# Designing a minibinder against toxin RelE

The target is toxin RelE: MSDAPTDSPAPYRVEVASPARRDLQRLPSRIVHAVIEFISGPLAGNPHRLSKPLRNDLAGLHSARRGDYRVLLRIDDPNHTIVVVRIDHRAHAYRT

The starting minibinder is: EKHFSIPPGIGSEAYGALKNYRKLKNRKEVKKAVKKAMKKEFKKLPKKERKRREKEFKRNEKEIVDAVYKVWKSLKQ

Modelled complex:
């Protein structure tokens, strides 16, 4: 049985575009902190595994869901960068 | 070209300092929050690993605090 300690690449650089920054500023601080931990940690470490490509009008973007929120991002492999373009928080997540 | 970068690599634990970012007032308070968040995370580690991580944190403290502070400033705008 092989372990694959592998060439773990460096995590992707994380850029936050203006629309996503505004999305963050509208969210409660607890959610903001959780999103930042997600995009700077697991997502940056393996964005292709943790996101799904979108189609049609959104081709070129990826979507990553974590709990109550969805992150829309562009994965720029040549520059080893992910660009977060939107952050949505599901409305029903506020319900008890 | 982007409004702000979020440095990965410093560990997502440091960004726990932003849990109450709206209440933080300046870099000094950001630094305190980073140290508190990191201490909380180090307590979860076995003692050998904790000592290693604490030493690494002390060595890189300024860089880690600066990274979190940059993000904090971007969010406060």
């Amino acid at each position: 049985m092989s372990d694959a300690p592998t060439d773990s690449p460096a995590p992707y650089r994380v850029e936050v575009a203006s629309p996503a920054r505004r999305d963050l500023q509208r969210l409660p601080s607890r959610i903001v902190h959780a999103v930042i931990e997600f995009i700077s940690g697991p997502l940056a470490g393996n964005p292709h595994r943790l996101s799904k490509p979108l189609r049609n009008d959104l081709a070129g973007l990826h979507s990553a869901r974590r709990g109550d929120y969805r992150v829309l991002l562009r994965i720029d492999d040549p520059n080893h960068t992910i660009v977060v373009v939107r952050i949505d928080h599901r409305a029903h997540a506020y319900r008890t | 070209e982007k409004h702000f970068s979020i440095p990965p690599g410093i560990g997502s634990e440091a960004y726990g300092a932003l849990k109450n970012y709206r209440k933080l007032k300046n870099r000094k308070e950001v630094k305190k929050a980073v140290k508190k968040a990191m201490k909380k995370e180090f307590k979860k580690l076995p003692k050998k690993e904790r000592k290693r991580r604490e030493k690494e944190f002390k060595r890189n403290e300024k860089e880690i605090v600066d990274a979190v502070y940059k993000v904090w400033k971007s969010l406060k705008q």

All structures and binding effects here are computed predictions, so experiments might show something different.

## Trial 1: Tyr15 to His, Arg22 to Tyr

Changing binder Tyr15 to His and Arg22 to Tyr is predicted to be severely damaging. In the template (the best design so far), Tyr15 on the first helix rests against target Ile36 and Ser40, while loop residue Arg22 hydrogen-bonds to target Ser29 and the backbone of Gln25 and Leu27. The variant cannot be placed reliably on RelE. Histidine offers less nonpolar surface and tyrosine lacks arginine's array of donors, so either could be responsible.

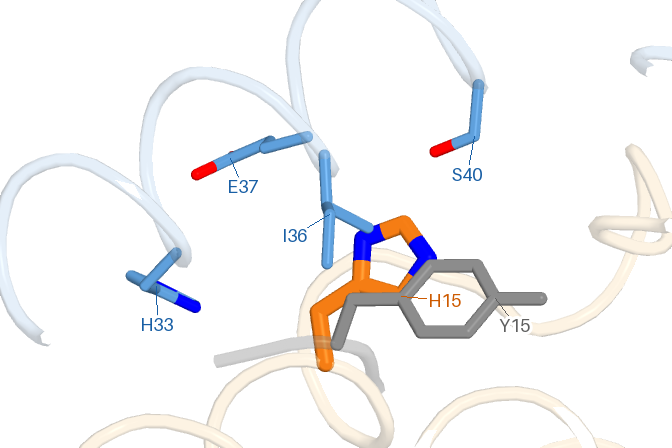
Binder Tyr15 to His, with the old side chain in gray, the new one in orange and target His33, Ile36, Glu37 and Ser40 in blue. Throughout, dashed lines are the polar contacts of just the one model drawn; the text counts only contacts that most of the models share.

## Trial 2: Phe4 to Tyr

Phe4 to Tyr is inferior by the score. Binder Phe4 lies in a strand, pairing its backbone with target Val16 and packing against target Val16 and Arg21. The added hydroxyl may suit that surface poorly, but the variant's position is too uncertain to tell.

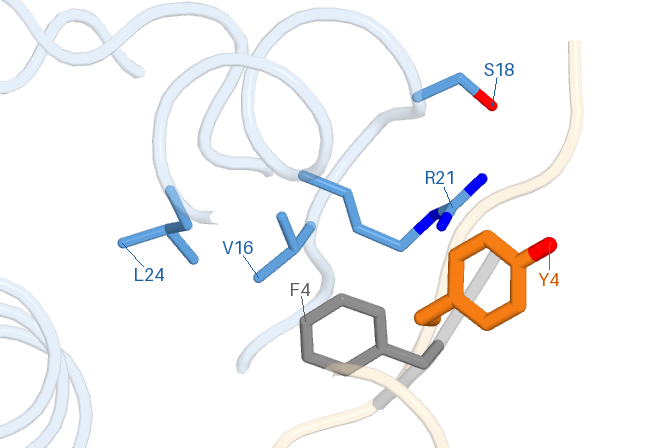
Binder Phe4 to Tyr beside target Val16, Ser18, Arg21 and Leu24.

## Trial 3: His3 to Leu, Ser5 to Lys, Arg22 to Thr, Gln77 to Trp

Together, His3 to Leu, Ser5 to Lys, Arg22 to Thr and Gln77 to Trp are far inferior by the score. Binder His3 only grazes RelE, but Ser5 hydrogen-bonds to target Glu15, Gln77 to target Arg21, and Arg22 to the target backbone. No dependable complex emerges. Disrupting these polar links is a plausible cause, though no one substitution can be blamed.

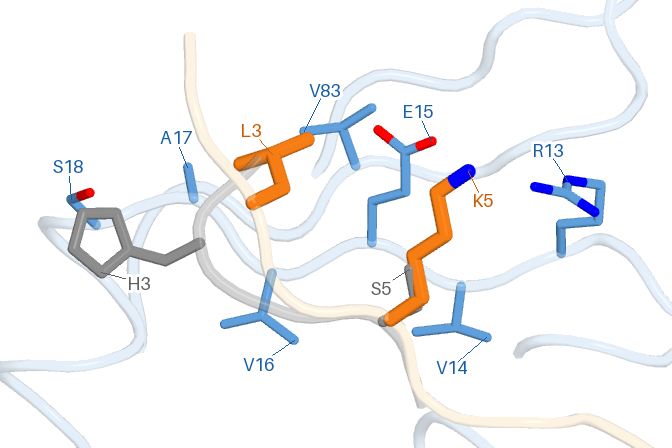
Binder His3 to Leu and Ser5 to Lys along target Arg13 through Ser18.

## Trial 4: Phe4 to Tyr, Leu18 to Gln

Pairing Phe4 to Tyr with Leu18 to Gln is predicted to be highly damaging. Binder Leu18, on the first helix, brushes target Ser29, His33 and Ile36. Both substitutions add polarity to nonpolar positions, and the binding mode becomes uncertain. The drop exceeds that for Tyr4 alone, suggesting that glutamine adds a cost.

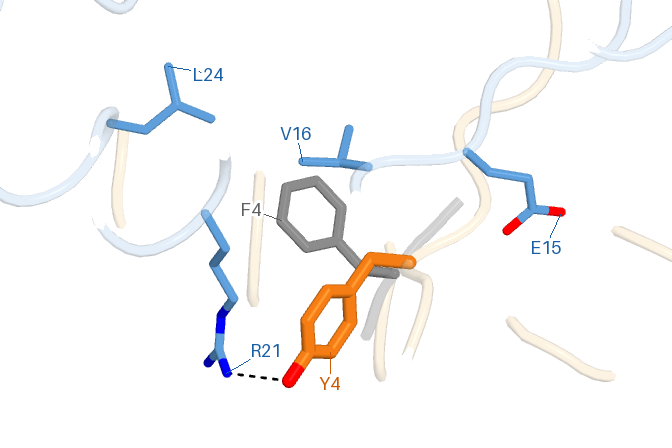
Binder Phe4 to Tyr with target Glu15, Val16, Arg21 and Leu24.

## Trial 5: Phe4 to Val, Ser5 to Ala, Leu18 to Trp, Tyr21 to Ala

The combination of Phe4 to Val, Ser5 to Ala, Leu18 to Trp and Tyr21 to Ala is greatly inferior by the score. The binder loses the Phe4 ring, the Ser5 hydroxyl and the Tyr21 ring, which extends from a loop onto target Ser29 and Val32. It also gains bulk at position 18. Without a reliable model of the complex, lost contacts and crowding both remain possible explanations.

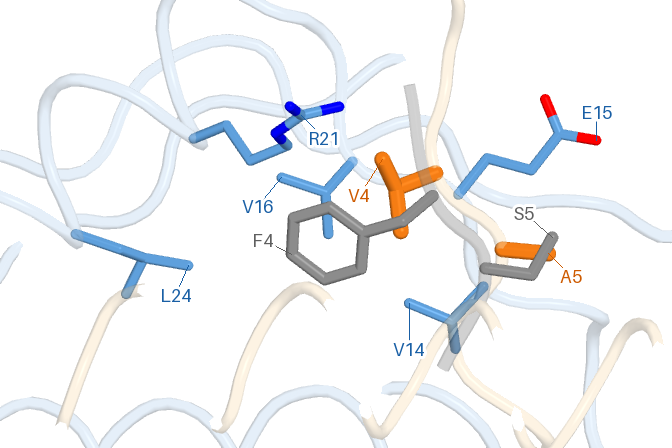
Binder Phe4 to Val and Ser5 to Ala near target Glu15, Val16 and Arg21.

## Trial 6: His3 to Gln, Phe4 to Gly, Gly11 to Leu, Arg22 to Glu

His3 to Gln, Phe4 to Gly, Gly11 to Leu and Arg22 to Glu are jointly predicted to be very damaging. Binder Gly11 has no lasting target contact and His3 only faint ones, whereas Phe4 and Arg22 are closely engaged. Glycine may loosen the strand, and glutamate cannot donate hydrogen bonds to backbone carbonyls as arginine can. These are inferences, since the variant has no trustworthy placement.

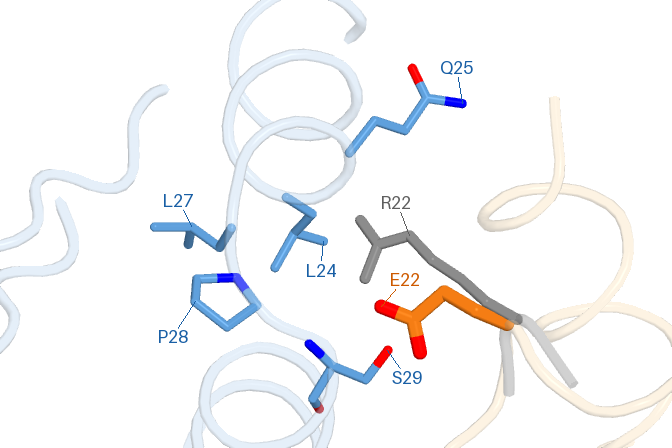
Binder Arg22 to Glu, overlaid on the template's pose, near target Gln25, Leu27 and Ser29.

## Trial 7: His3 to Thr

His3 to Thr is predicted to be advantageous. Where binder His3 only skims target Val16 and Ser18, threonine hydrogen-bonds to target Glu15 and packs against Glu15, Val16 and Ala17. Its branched side chain favors strand geometry and carries a hydroxyl, which probably suits pairing with the RelE strand. This variant becomes the template.

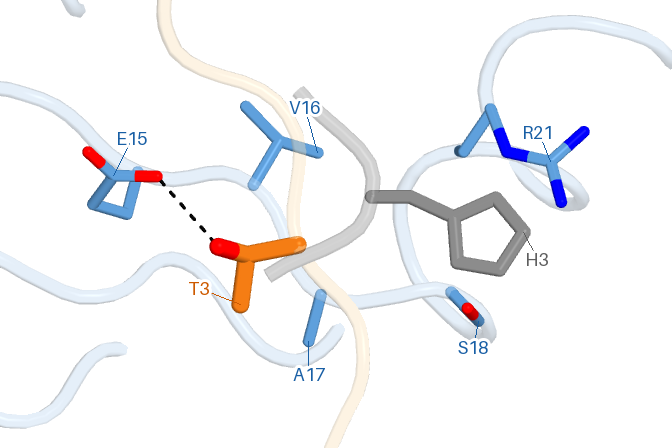
Binder His3 to Thr beside target Glu15, Val16, Ala17 and Ser18.

## Trial 8: Tyr21 to Trp

Tyr21 to Trp is predicted to be tolerated, coming out about level with the template. Either binder ring lies against target Ser29 and Val32, so the site appears to accept a larger aromatic without rewarding it. The template keeps Tyr21.

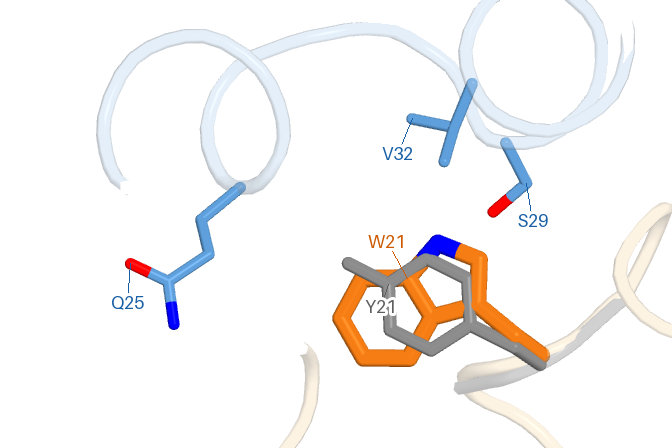
Binder Tyr21 to Trp with target Gln25, Ser29 and Val32.

## Trial 9: Ser5 to Asp

By the score, Ser5 to Asp is inferior. Binder Ser5 hydrogen-bonds to target Glu15. Aspartate instead forms a salt bridge with target Arg13, but also brings its negative charge close to Glu15. Repulsion and the lost hydrogen bond probably outweigh the new attraction, so a charge should be judged against all its neighbors.

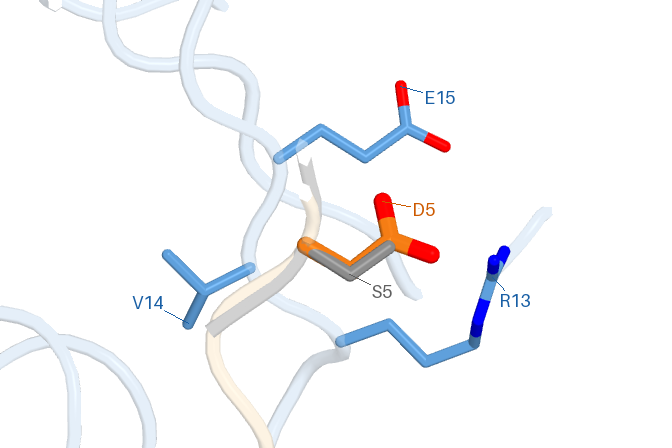
Binder Ser5 to Asp opposite target Arg13, Val14 and Glu15.

## Trial 10: Ile6 to Glu, Leu18 to Met, Lys19 to Leu, Arg22 to Asn

Combining Ile6 to Glu, Leu18 to Met, Lys19 to Leu and Arg22 to Asn is predicted to be severely damaging. Binder Ile6 nestles among target Val14, Val16, Ile36 and Ile39, where burying a charge should be costly. However, the binder also alters Leu18, the Lys19 contact with target His33 and the Arg22 hydrogen bonds. The complex is unresolved, and these effects cannot be separated.

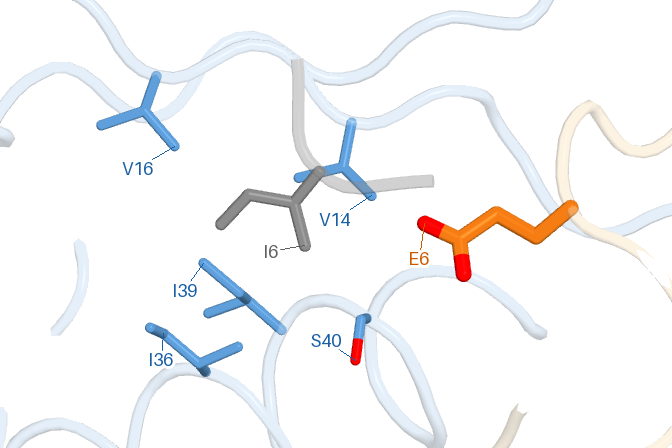
Binder Ile6 to Glu, overlaid on the template's pose, among target Val14, Val16, Ile36 and Ile39.

## Trial 11: Lys19 to Thr, Asn20 to Ser, Ser74 to Asp, Gln77 to Ser

The variant with Lys19 to Thr, Asn20 to Ser, Ser74 to Asp and Gln77 to Ser is inferior by the score. Binder position 19 trades packing on target His33 for a hydrogen bond, while position 20 stays marginal. Binder Asp74 and Ser77 hydrogen-bond to target Arg21, but position 77 loses its backbone bond to target Gln25, as does binder Gly16 to target Glu37. The new bonds apparently do not repay the losses.

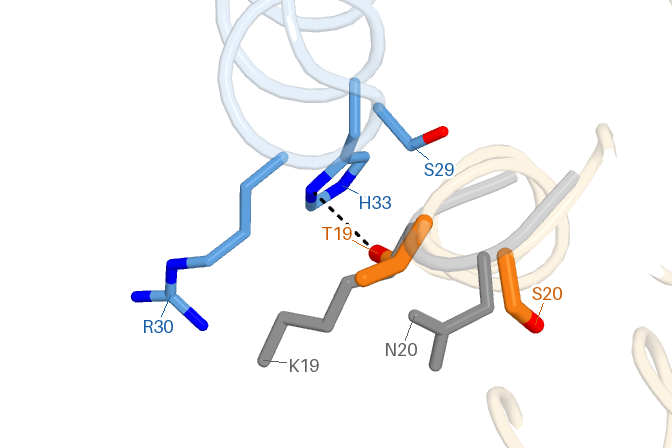
Binder Lys19 to Thr and Asn20 to Ser near target Ser29, Arg30 and His33.

## Trial 12: Tyr21 to Glu

Tyr21 to Glu is predicted to be damaging. The binder's glutamate still touches target Ser29 and adds a hydrogen bond to it, but loses target Val32. Since tryptophan keeps that contact and is tolerated, covering the nonpolar valine seems to matter more than the extra bond.

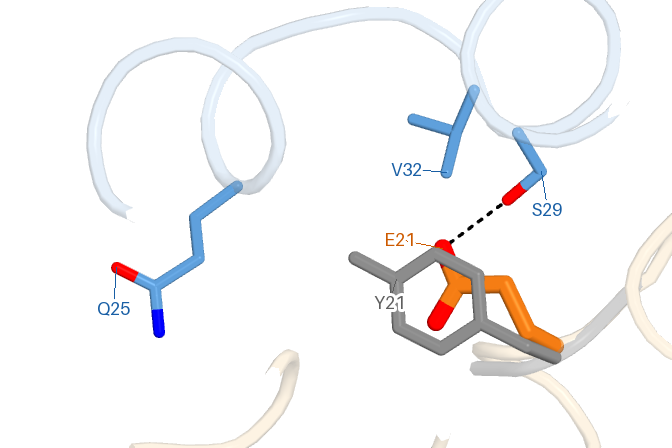
Binder Tyr21 to Glu with target Gln25, Ser29 and Val32.

## Trial 13: Tyr21 to Trp, Leu24 to Arg, Glu41 to Arg, Trp72 to Tyr

Changing binder Tyr21 to Trp, Leu24 to Arg, Glu41 to Arg and Trp72 to Tyr is superior by the score. Arg41, on the binder's second helix, forms a salt bridge with target Glu37, where glutamate had no stable contact. Binder Trp21 adds target Gln25 to its packing, while positions 24 and 72 remain without lasting contacts. Elsewhere, binder Ser12 gains target Ser40, Leu18 gains target Ile36, and Leu75 loses target Val32.

The charge reversal is an attractive explanation, especially as Trp21 alone was neutral, but it is not tested separately. All four substitutions enter the template.

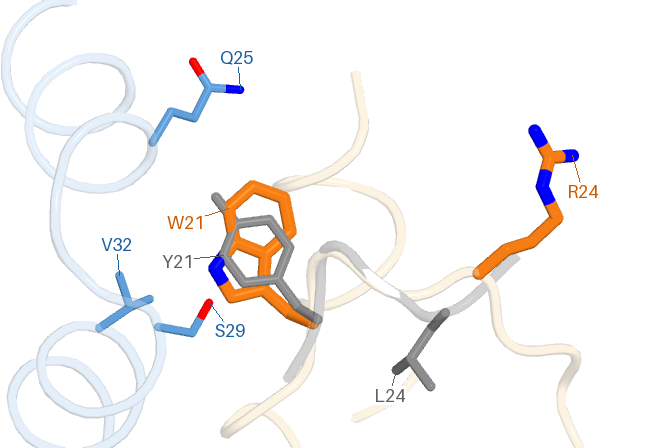
Binder Tyr21 to Trp and Leu24 to Arg, with target Gln25, Ser29 and Val32.

## Trial 14: Glu1 to Gln, Pro8 to Leu

Glu1 to Gln with Pro8 to Leu is predicted to be advantageous. In the loop after the binder's strand, Leu8 keeps proline's contacts with target Pro11 and Ser40 and also reaches target Val14. Binder position 1 gives up packing on target Ala17 and only grazes Ser18. Binder Ser12 gains contact with target Glu37, while Gly9 loses its backbone bond to target Ser40. Broader hydrophobic coverage may explain the gain, though neither substitution is isolated. Both join the template.

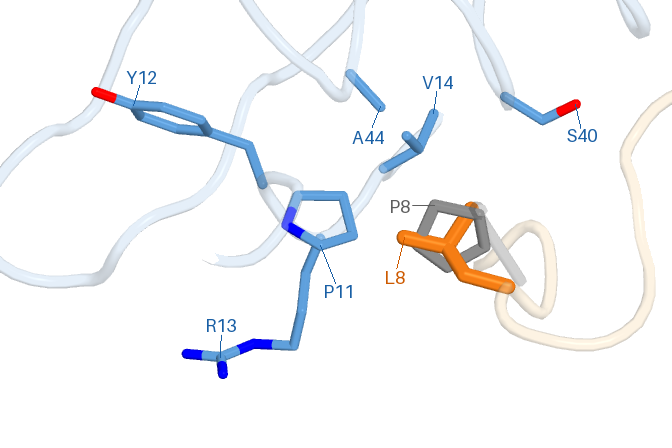
Binder Pro8 to Leu near target Pro11, Val14 and Ser40.

## Trial 15: Phe4 to Tyr

On this template, Phe4 to Tyr is far inferior by the score. Binder Tyr4 retains the backbone pairing with target Val16 and the packing against Val16 and Arg21, so the contacts do not explain the drop. A cost for partly burying the hydroxyl is one possibility consistent with the earlier tyrosine variants.

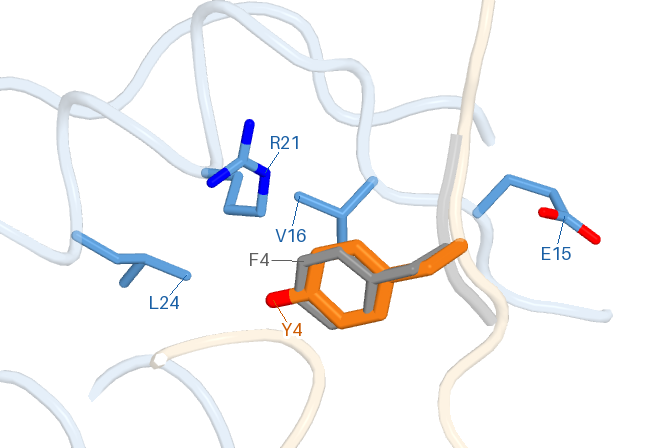
Binder Phe4 to Tyr beside target Glu15, Val16, Arg21 and Leu24.

## Trial 16: Ile6 to Val

Ile6 to Val is predicted to be tolerated, with essentially no change. Binder Val6 keeps its backbone bond and packing with target Val14 but no longer reaches Val16, Ile36 or Ile39. Meanwhile, binder Leu18 gains contact with target His33. That gain and valine's preference for strands may offset the smaller side chain. The template retains Ile6.

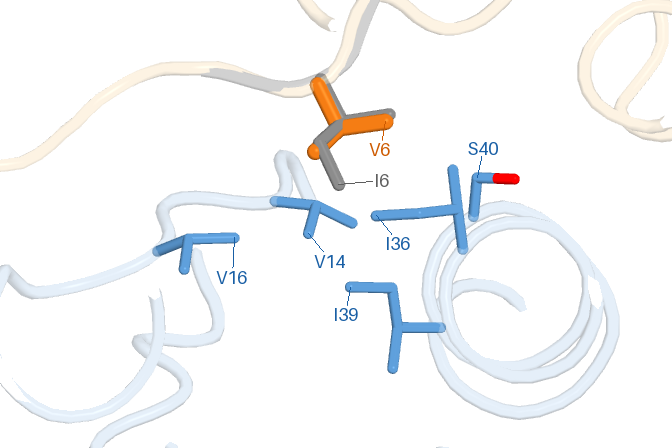
Binder Ile6 to Val among target Val14, Val16, Ile36 and Ile39.

## The final design

The best design comes from trial 14 and carries Glu1 to Gln, His3 to Thr, Pro8 to Leu, Tyr21 to Trp, Leu24 to Arg, Glu41 to Arg and Trp72 to Tyr. It is far superior to the start by the score, and its interface is predicted with confidence.

Its sequence is: QKTFSIPLGIGSEAYGALKNWRKRKNRKEVKKAVKKAMKKRFKKLPKKERKRREKEFKRNEKEIVDAVYKVYKSLKQ

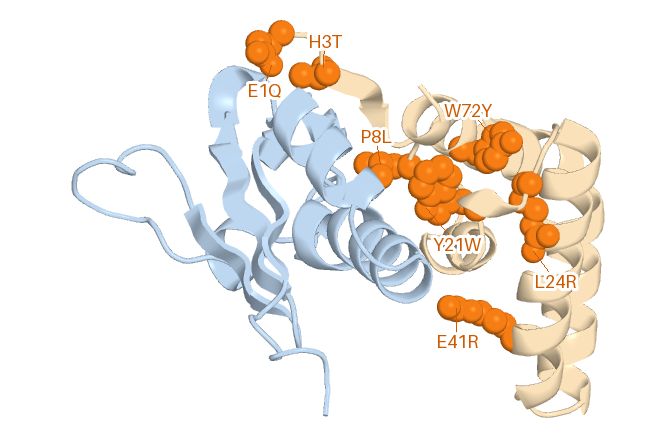
The final complex, with RelE in pale blue, the binder in pale orange and side chains that differ from the start as orange spheres.

## What RelE wants from a binder

The predictions favor a binder strand that pairs with the backbone of target Val14 and Val16. Small hydroxyl side chains, Thr3 and Ser5, suit target Glu15. Binder position 4 favors phenylalanine against target Val16 and Arg21, and position 6 accepts isoleucine or valine. Binder Leu8 extends this nonpolar surface, though its benefit is seen only in combination.

Along the target's helices, the predictions favor tyrosine or tryptophan at binder position 21, covering target Val32. The best design also keeps binder Tyr15 on target Ile36, Leu75 on target Leu24 and Arg22 bonded to the target backbone, and it sets Arg41 against target Glu37. None of these is tested alone, although every variant lacking Arg22 fares far worse.

The predictions argue against tyrosine at binder position 4 and acidic side chains at positions 5 and 21, and less directly against a charge at position 6. They do not favor a new hydrogen bond or salt bridge that sacrifices the Val32 packing or brings like charges together.